Engineer: How does the starting minibinder sit on its target, a DJ-1/PfpI family protein from Bacillota?

Target: MEQKNNAVLPVVDHAVKRHIPVGAICNAVNFMAENKYLDKIKHSGNTLDFMKSQAPHYNGEQNFIEKQAVCDSNIITANGSAALEFAKEILLLLKAKSENTVLDWYKLHKSGYYHE

Starting design: LVPSKLSKKIANLLYNFLKDDFEVTFEFIEPYIDEDDGDLKYVAPKYKGKVDDDDYEIGDFEPSDMDNFDDDSKIILKITSGLQKLLLVIKPI

Modelled complex:
């Protein structure tokens, strides 16, 4: 594997080390997995098989959860089809408004035009 | 400098939820190599409000800037496909 200076890594590493919330969605989750941010926390992503194929140094399979979005330890991960769920997890983590306000907003956006 | 569709969709969802109670700023952190010293540095187009192609200001960014927001500000670093880095900063109005 060619070693390349990844310009994203210094920003992400600083955020994680300082306990600043970080959210990653779609292919960005593979970046988090490859750089060992996900090995010991609950997380999601596109699929486990895809993540393993794209992140050869990933060692967090036992913590992979088949959900659209997951938040653990100030890190939010989501599959690429789940922009709404990703935003919901961000809003819950920020605690800028009440949990019920966020969940009501999510419910409206998710199912406002059909019922389940 | 152009946000992806996914990055814009997420930013707009967050903005629309937060805009009535918070000042919302999005910073799209872009790396570059400084020609004068060869070091990796960052600039960040800042959007106040909606992410729009022509409504931003460009400023310098260092990772340590994330440590210096005041007590009533909340921040989150968002990474989307293509490794676009979006710093969301909110502050009560």
């Amino acid at each position: 594997m060619e070693q390349k200076n990844n310009a994203v890594l210094p920003v992400v590493d600083h955020a994680v080390k300082r306990h600043i919330p970080v959210g990653a969605i779609c292919n960005a989750v593979n970046f988090m997995a490859e750089n060992k941010y996900l090995d010991k926390i609950k997380h999601s992503g596109n699929t486990l098989d895809f993540m393993k194929s794209q992140a050869p140094h990933y060692n967090g399979e036992q913590n992979f959860i088949e959900k659209q979005a997951v938040c653990d330890s100030n890190i939010i991960t989501a599959n690429g089809s789940a922009a709404l769920e990703f935003a919901k997890e961000i809003l819950l983590l920020l605690k800028a408004k009440s949990e019920n306000t966020v969940l009501d907003w999510y419910k409206l956006h998710k199912s406002g035009y059909y019922h389940e | 400098l152009v946000p992806s569709k996914l990055s814009k969709k997420i930013a707009n969802l967050l903005y629309n939820f937060l805009k009535d109670d918070f000042e919302v700023t999005f910073e799209f952190i872009e790396p570059y190599i400084d020609e004068d010293d060869g070091d990796l540095k960052y600039v960040a187009p800042k959007y106040k409000g909606k992410v729009d192609d022509d409504d931003y200001e460009i400023g310098d960014f260092e990772p340590s800037d994330m440590d210096n927001f005041d007590d009533d500000s909340k921040i989150i670093l968002k990474i989307t496909s293509g490794l676009q880095k979006l710093l969301l900063v909110i502050k009560p109005i």

Analyst: Its first helix lies against the target's Ala83 to Trp105 region, its fifth strand pairs with the target's backbone at Pro21, Gly23 and Ile25, and its second helix meets target Val11, His14 and Arg18. All structures and mutation effects here are computed, not measured.

Engineer: Would asparagine in place of binder Asp21, glutamate in place of Tyr42 and tyrosine in place of Leu83 be a gain or a loss for binding?

Analyst: A large predicted loss. The pose shifts, positions 42 and 83 lose steady contact, and a hydrogen bond replaces the salt bridge to target Lys97. No mutation can be blamed individually.

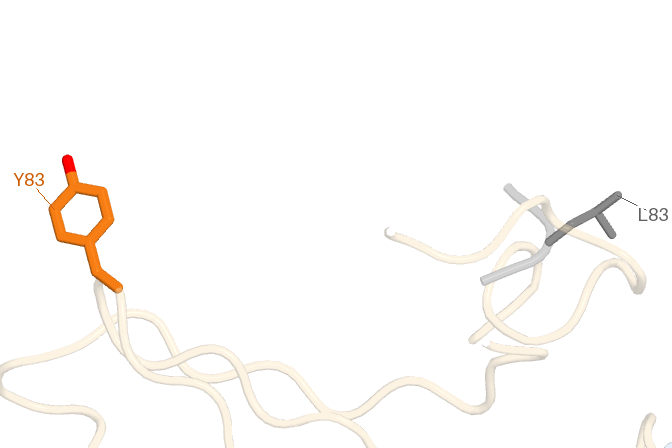
Tyrosine in place of Leu83, old binder overlaid on the new pose, with old side chains gray, new ones orange and target residues blue, though none is close enough here. Each close-up shows one of several predicted models, with close polar atoms joined by dashes; the text follows the consensus of the predictions, so the two can differ.

Engineer: Would leucine in place of Phe17, aspartate in place of Tyr42 and isoleucine in place of Met66 outcompete the best design so far?

Analyst: No, it is predicted to lose heavily, in a different pose. Phe17 reaches target Leu91, Lys97, Thr101, Val102 and Trp105; the smaller leucine keeps only Leu91 and Trp105. Positions 42 and 66 disengage.

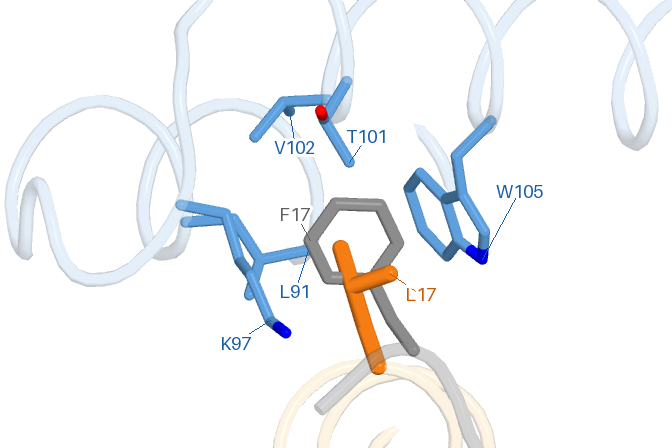
Leucine in place of Phe17, with target Leu91, Lys97, Thr101, Val102 and Trp105.

Engineer: Which direction does binding move with asparagine in place of Ser4, methionine in place of Leu6 and valine in place of Ile10?

Analyst: The prediction stays about flat. Position 4 has no steady contact either way, and methionine keeps target Ile25. Valine gives up target Ile25 and Ala83 but holds Phe86, which apparently suffices.

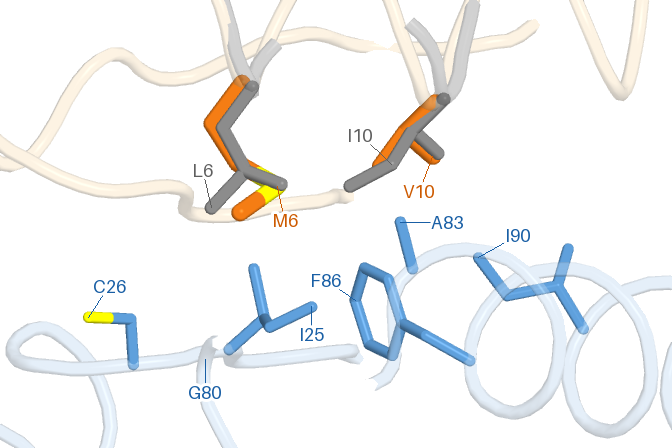
Methionine and valine in place of Leu6 and Ile10, with target Ile25, Ala83 and Phe86.

Engineer: Does methionine in place of Leu83 make a weaker or stronger partner?

Analyst: Neither, as modelled. Similarly hydrophobic, methionine keeps target Val8, Ala28 and Phe31, and adds Asn5 without evident benefit.

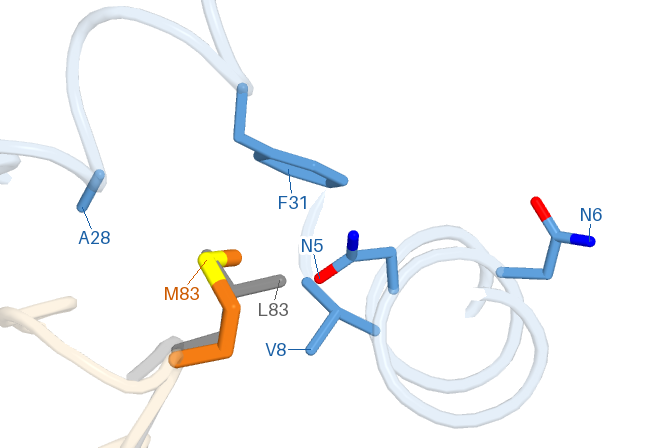
Methionine in place of Leu83, with target Asn5, Val8, Ala28 and Phe31.

Engineer: Is binding gained or reduced with glutamate in place of Met66?

Analyst: Sharply reduced, in the prediction. Methionine rests on target Val11, His14 and Ala15; glutamate makes no steady contact, and the pose changes. This largely nonpolar patch probably disfavors a charge.

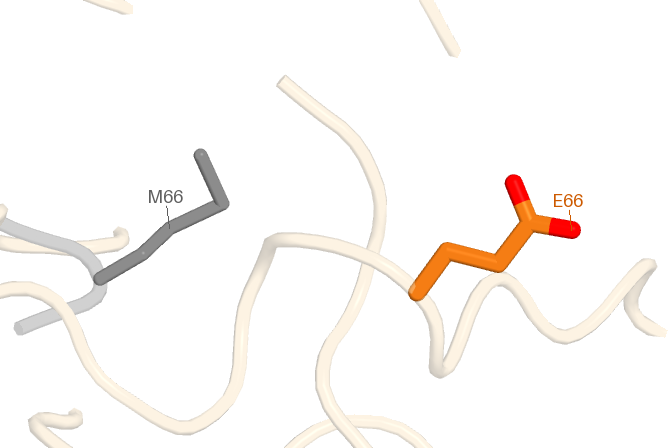
Glutamate in place of Met66, old binder overlaid on the new pose.

Engineer: Would isoleucine in place of Leu40 be a gain or a loss?

Analyst: Neither is expected. Both hydrophobic isomers touch target Ala7.

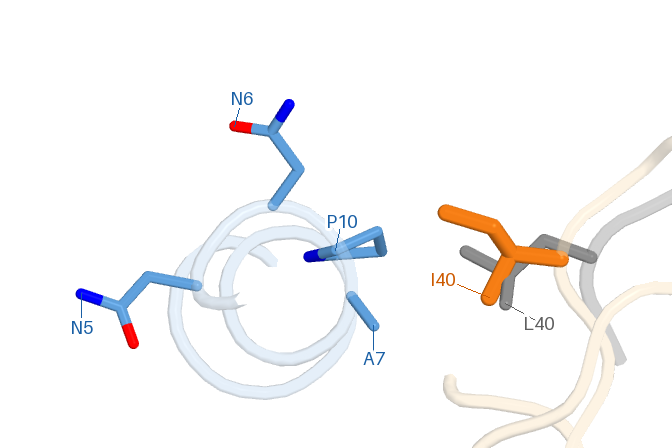
Isoleucine in place of Leu40, near target Ala7 and Pro10.

Engineer: Would lysine in place of Tyr42, glutamine in place of Ser64 and lysine in place of Ser81 outcompete the best design so far?

Analyst: No, it is predicted to lose. The pose changes, and none of the new residues holds the target. Gone are Tyr42's hydrogen bond to the target's Ala7 backbone, its packing against Val11, and Ser81's contact with target Cys26.

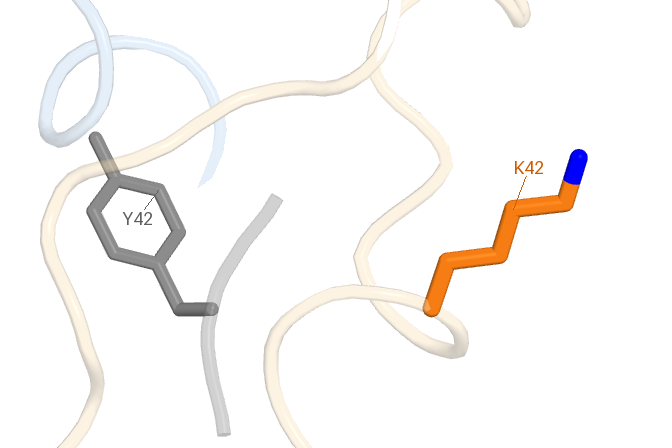
Lysine in place of Tyr42, old binder overlaid on the new pose.

Engineer: Which way does binding move with glutamine in place of Asp67?

Analyst: Steeply downward, as computed. Aspartate hydrogen-bonds to target His14 and forms a salt bridge with Arg18. Neutral glutamine does neither, and binder Pro63 also lets go as the pose shifts. The charge plausibly anchors this helix.

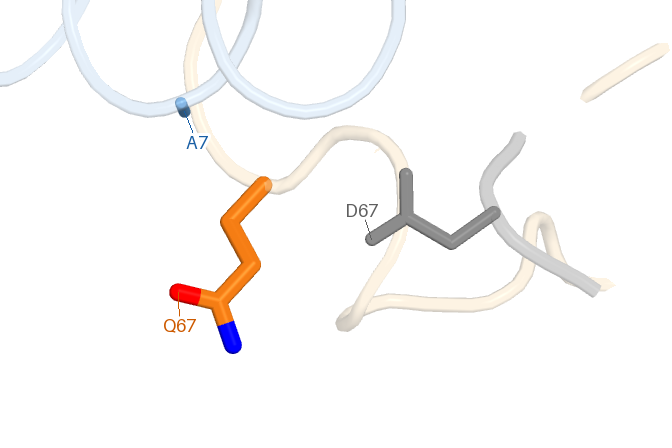
Glutamine in place of Asp67, old binder overlaid on the new pose, with target Ala7.

Engineer: Do arginine in place of Lys9, asparagine in place of Leu14 and phenylalanine in place of Tyr42 make a weaker or stronger partner?

Analyst: Much weaker, by prediction. No reliable pose emerges, so contacts cannot explain it. Asparagine may suit Leu14's nonpolar seat on target Ala87, Ile90 and Leu91 poorly, and phenylalanine lacks tyrosine's hydroxyl.

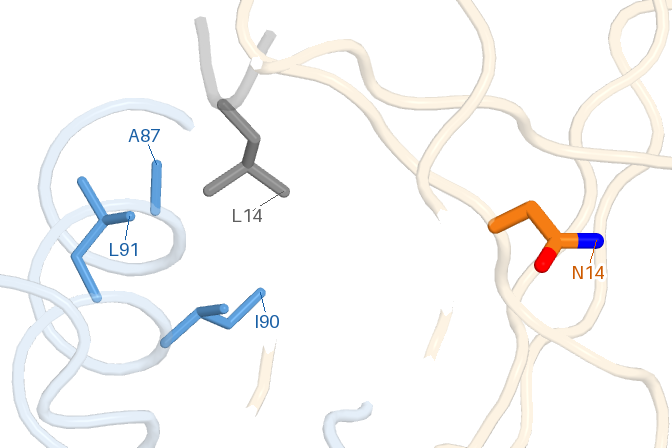
Asparagine in place of Leu14, overlaid on the earlier pose, with target Ala87, Ile90 and Leu91.

Engineer: Is binding gained or reduced with phenylalanine in place of Leu6, leucine in place of Ile10 and glutamate in place of Leu77?

Analyst: Greatly reduced, as modelled. In a different pose, positions 6 and 10 leave target Ile25 for Leu84 and Ala87 respectively. Position 77 loses its packing against target Val11, Val12 and Val22 and its backbone pairing. A charge among valines is a plausible culprit, though not isolated.

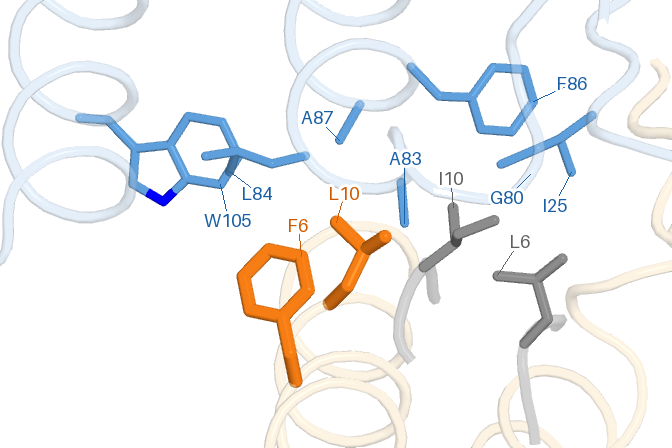
Phenylalanine and leucine in place of Leu6 and Ile10, with target Ile25, Ala83, Leu84 and Ala87.

Engineer: Would serine in place of Met66 be a gain or a loss?

Analyst: A predicted loss. Serine drops methionine's contacts and the pose changes. Since it is uncharged, the site seems to need nonpolar bulk as well.

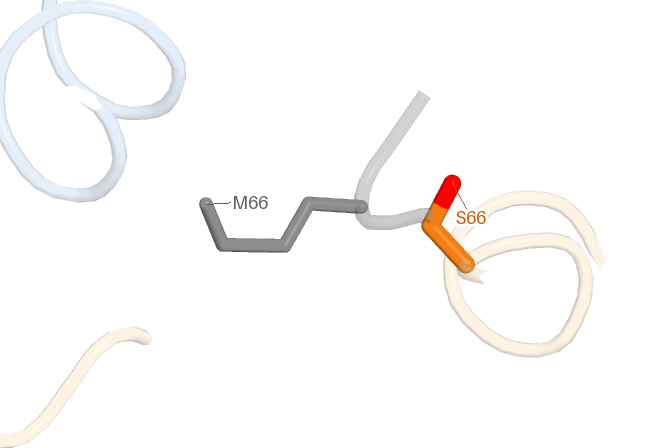
Serine in place of Met66, old binder overlaid on the new pose.

Engineer: Would proline in place of Lys85 outcompete the best design so far?

Analyst: Yes, the prediction says so, and it becomes the best design so far. Both residues touch target Val8, while binder Ser81 and Leu83 lose some packing, so contacts don't explain the gain. Proline may stiffen the loop.

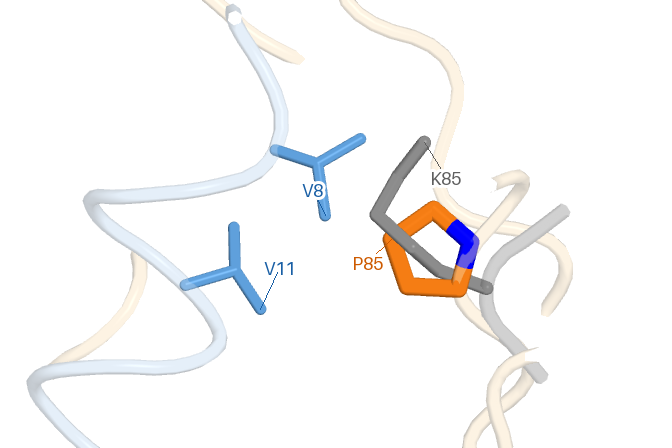
Proline in place of Lys85, with target Val8 and Val11.

Engineer: With Pro85 kept, which direction does binding move with tyrosine in place of Ile10, serine in place of Asp21 and tyrosine in place of Met66?

Analyst: Far downward, as computed. Tyr10 trades its hydrophobic contacts for target Gly80, Ser21 loses the salt bridge to target Lys97, and Tyr66 retains only target Val11. The pose shifts, perhaps because the rings are too bulky.

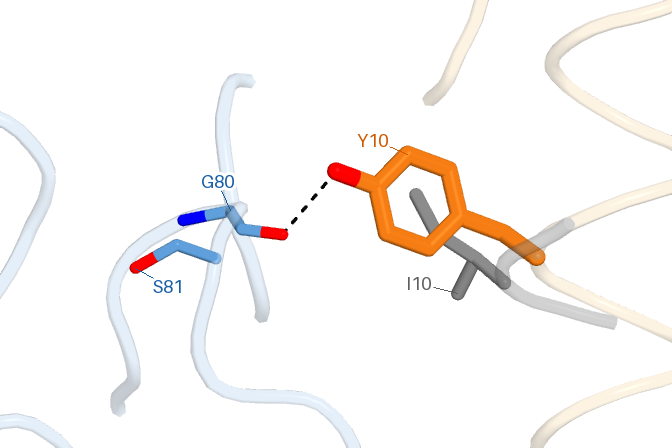
Tyrosine in place of Ile10, old binder overlaid on the new pose, with target Gly80 and Ser81.

Engineer: Do glutamate in place of Leu6, tryptophan in place of Ile29 and asparagine in place of Lys74 make a weaker or stronger partner?

Analyst: Weaker, the model suggests. Tryptophan keeps target Val11, but glutamate only grazes target Ile25, and the shorter asparagine loses lysine's hydrogen bond to the target's Leu94 backbone.

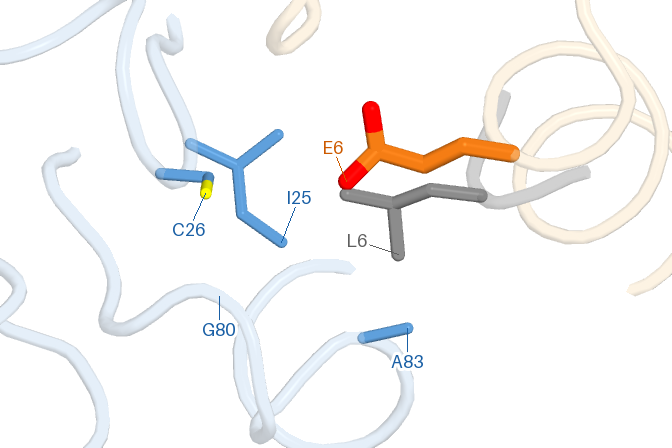
Glutamate in place of Leu6, with target Ile25, Cys26, Gly80 and Ala83.

Engineer: Is binding gained or reduced with valine in place of Ile10, proline in place of Ile75 and isoleucine in place of Lys78?

Analyst: Gained, in the prediction, so all three carry forward. Val10 keeps only target Phe86, and Pro75 keeps target Ile20, which binder Met66 and Phe69 now also reach. Ile78 adds target Ile90 to Phe86, plausibly suiting that hydrophobic surface better than lysine, though credit remains shared.

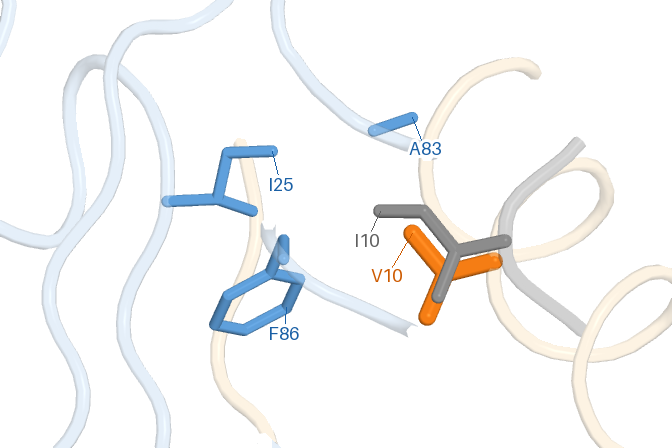
Valine in place of Ile10, with target Ile25, Ala83 and Phe86.

Engineer: Would aspartate in place of Asn16, isoleucine in place of Leu40 and lysine in place of Pro75 be a gain or a loss?

Analyst: Neither is predicted. Position 16 still lacks steady contact, Ile40 keeps target Ala7, and Lys75 keeps target Ile20, although binder Met66 and Phe69 lose it. Proline seems dispensable here.

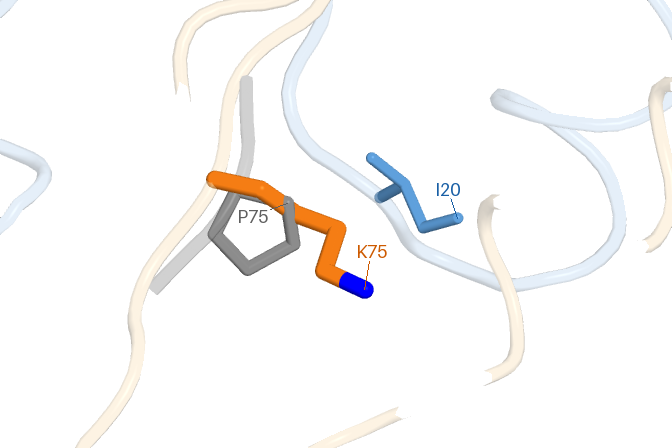
Lysine in place of Pro75, with target Ile20.

Engineer: Would lysine in place of Leu14, valine in place of Phe69 and tyrosine in place of Lys74 outcompete the best design so far?

Analyst: No, it is expected to lose badly. Lys14 only brushes the nonpolar patch leucine fills, Val69 loses target Ile20, and Tyr74 loses the hydrogen bonds to the target's Leu94 and Lys95 backbone.

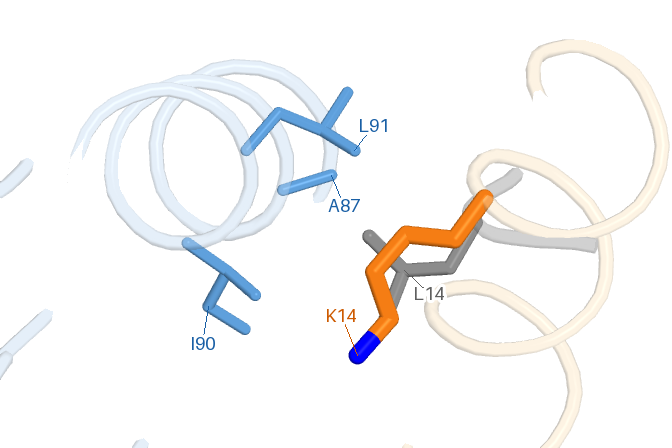
Lysine in place of Leu14, with target Ala87, Ile90 and Leu91.

Engineer: Which design is best overall?

Analyst: The one with Val10, Pro75, Ile78 and Pro85. It is predicted to bind far better than the start, with a confidently modelled interface.

Final design: LVPSKLSKKVANLLYNFLKDDFEVTFEFIEPYIDEDDGDLKYVAPKYKGKVDDDDYEIGDFEPSDMDNFDDDSKPILIITSGLQPLLLVIKPI

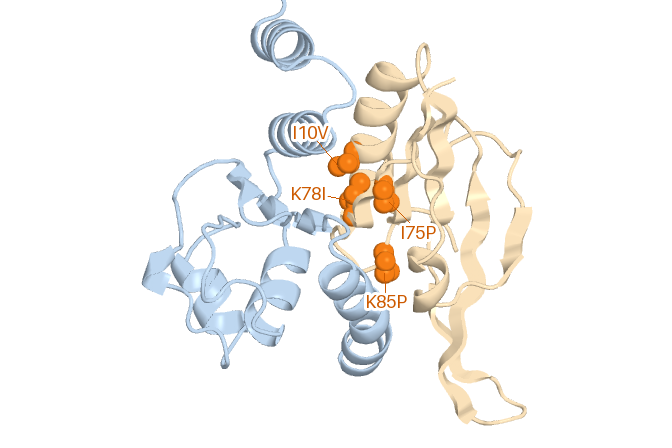
The final complex, target pale blue and binder pale orange, with changed side chains as orange spheres.

Engineer: What does this target want from a binder?

Analyst: The predictions favor hydrophobic packing around a paired strand, with binder Leu77, Ile78 and Ile79 on the strand and Leu13, Leu14 and Phe17 on the first helix. Single mutations support a long nonpolar side chain at binder position 66, aspartate at 67 facing target His14 and Arg18, and proline at 85. Combined mutations suggest, less firmly, keeping binder Asp21, Tyr42 and Lys74 for their polar bonds. Binder positions 6, 10, 40 and 83 tolerate some similar aliphatic residues. Avoid polar or charged replacements at 66 and probably at 14 and 77, and be wary of bulky rings at 10 and 83.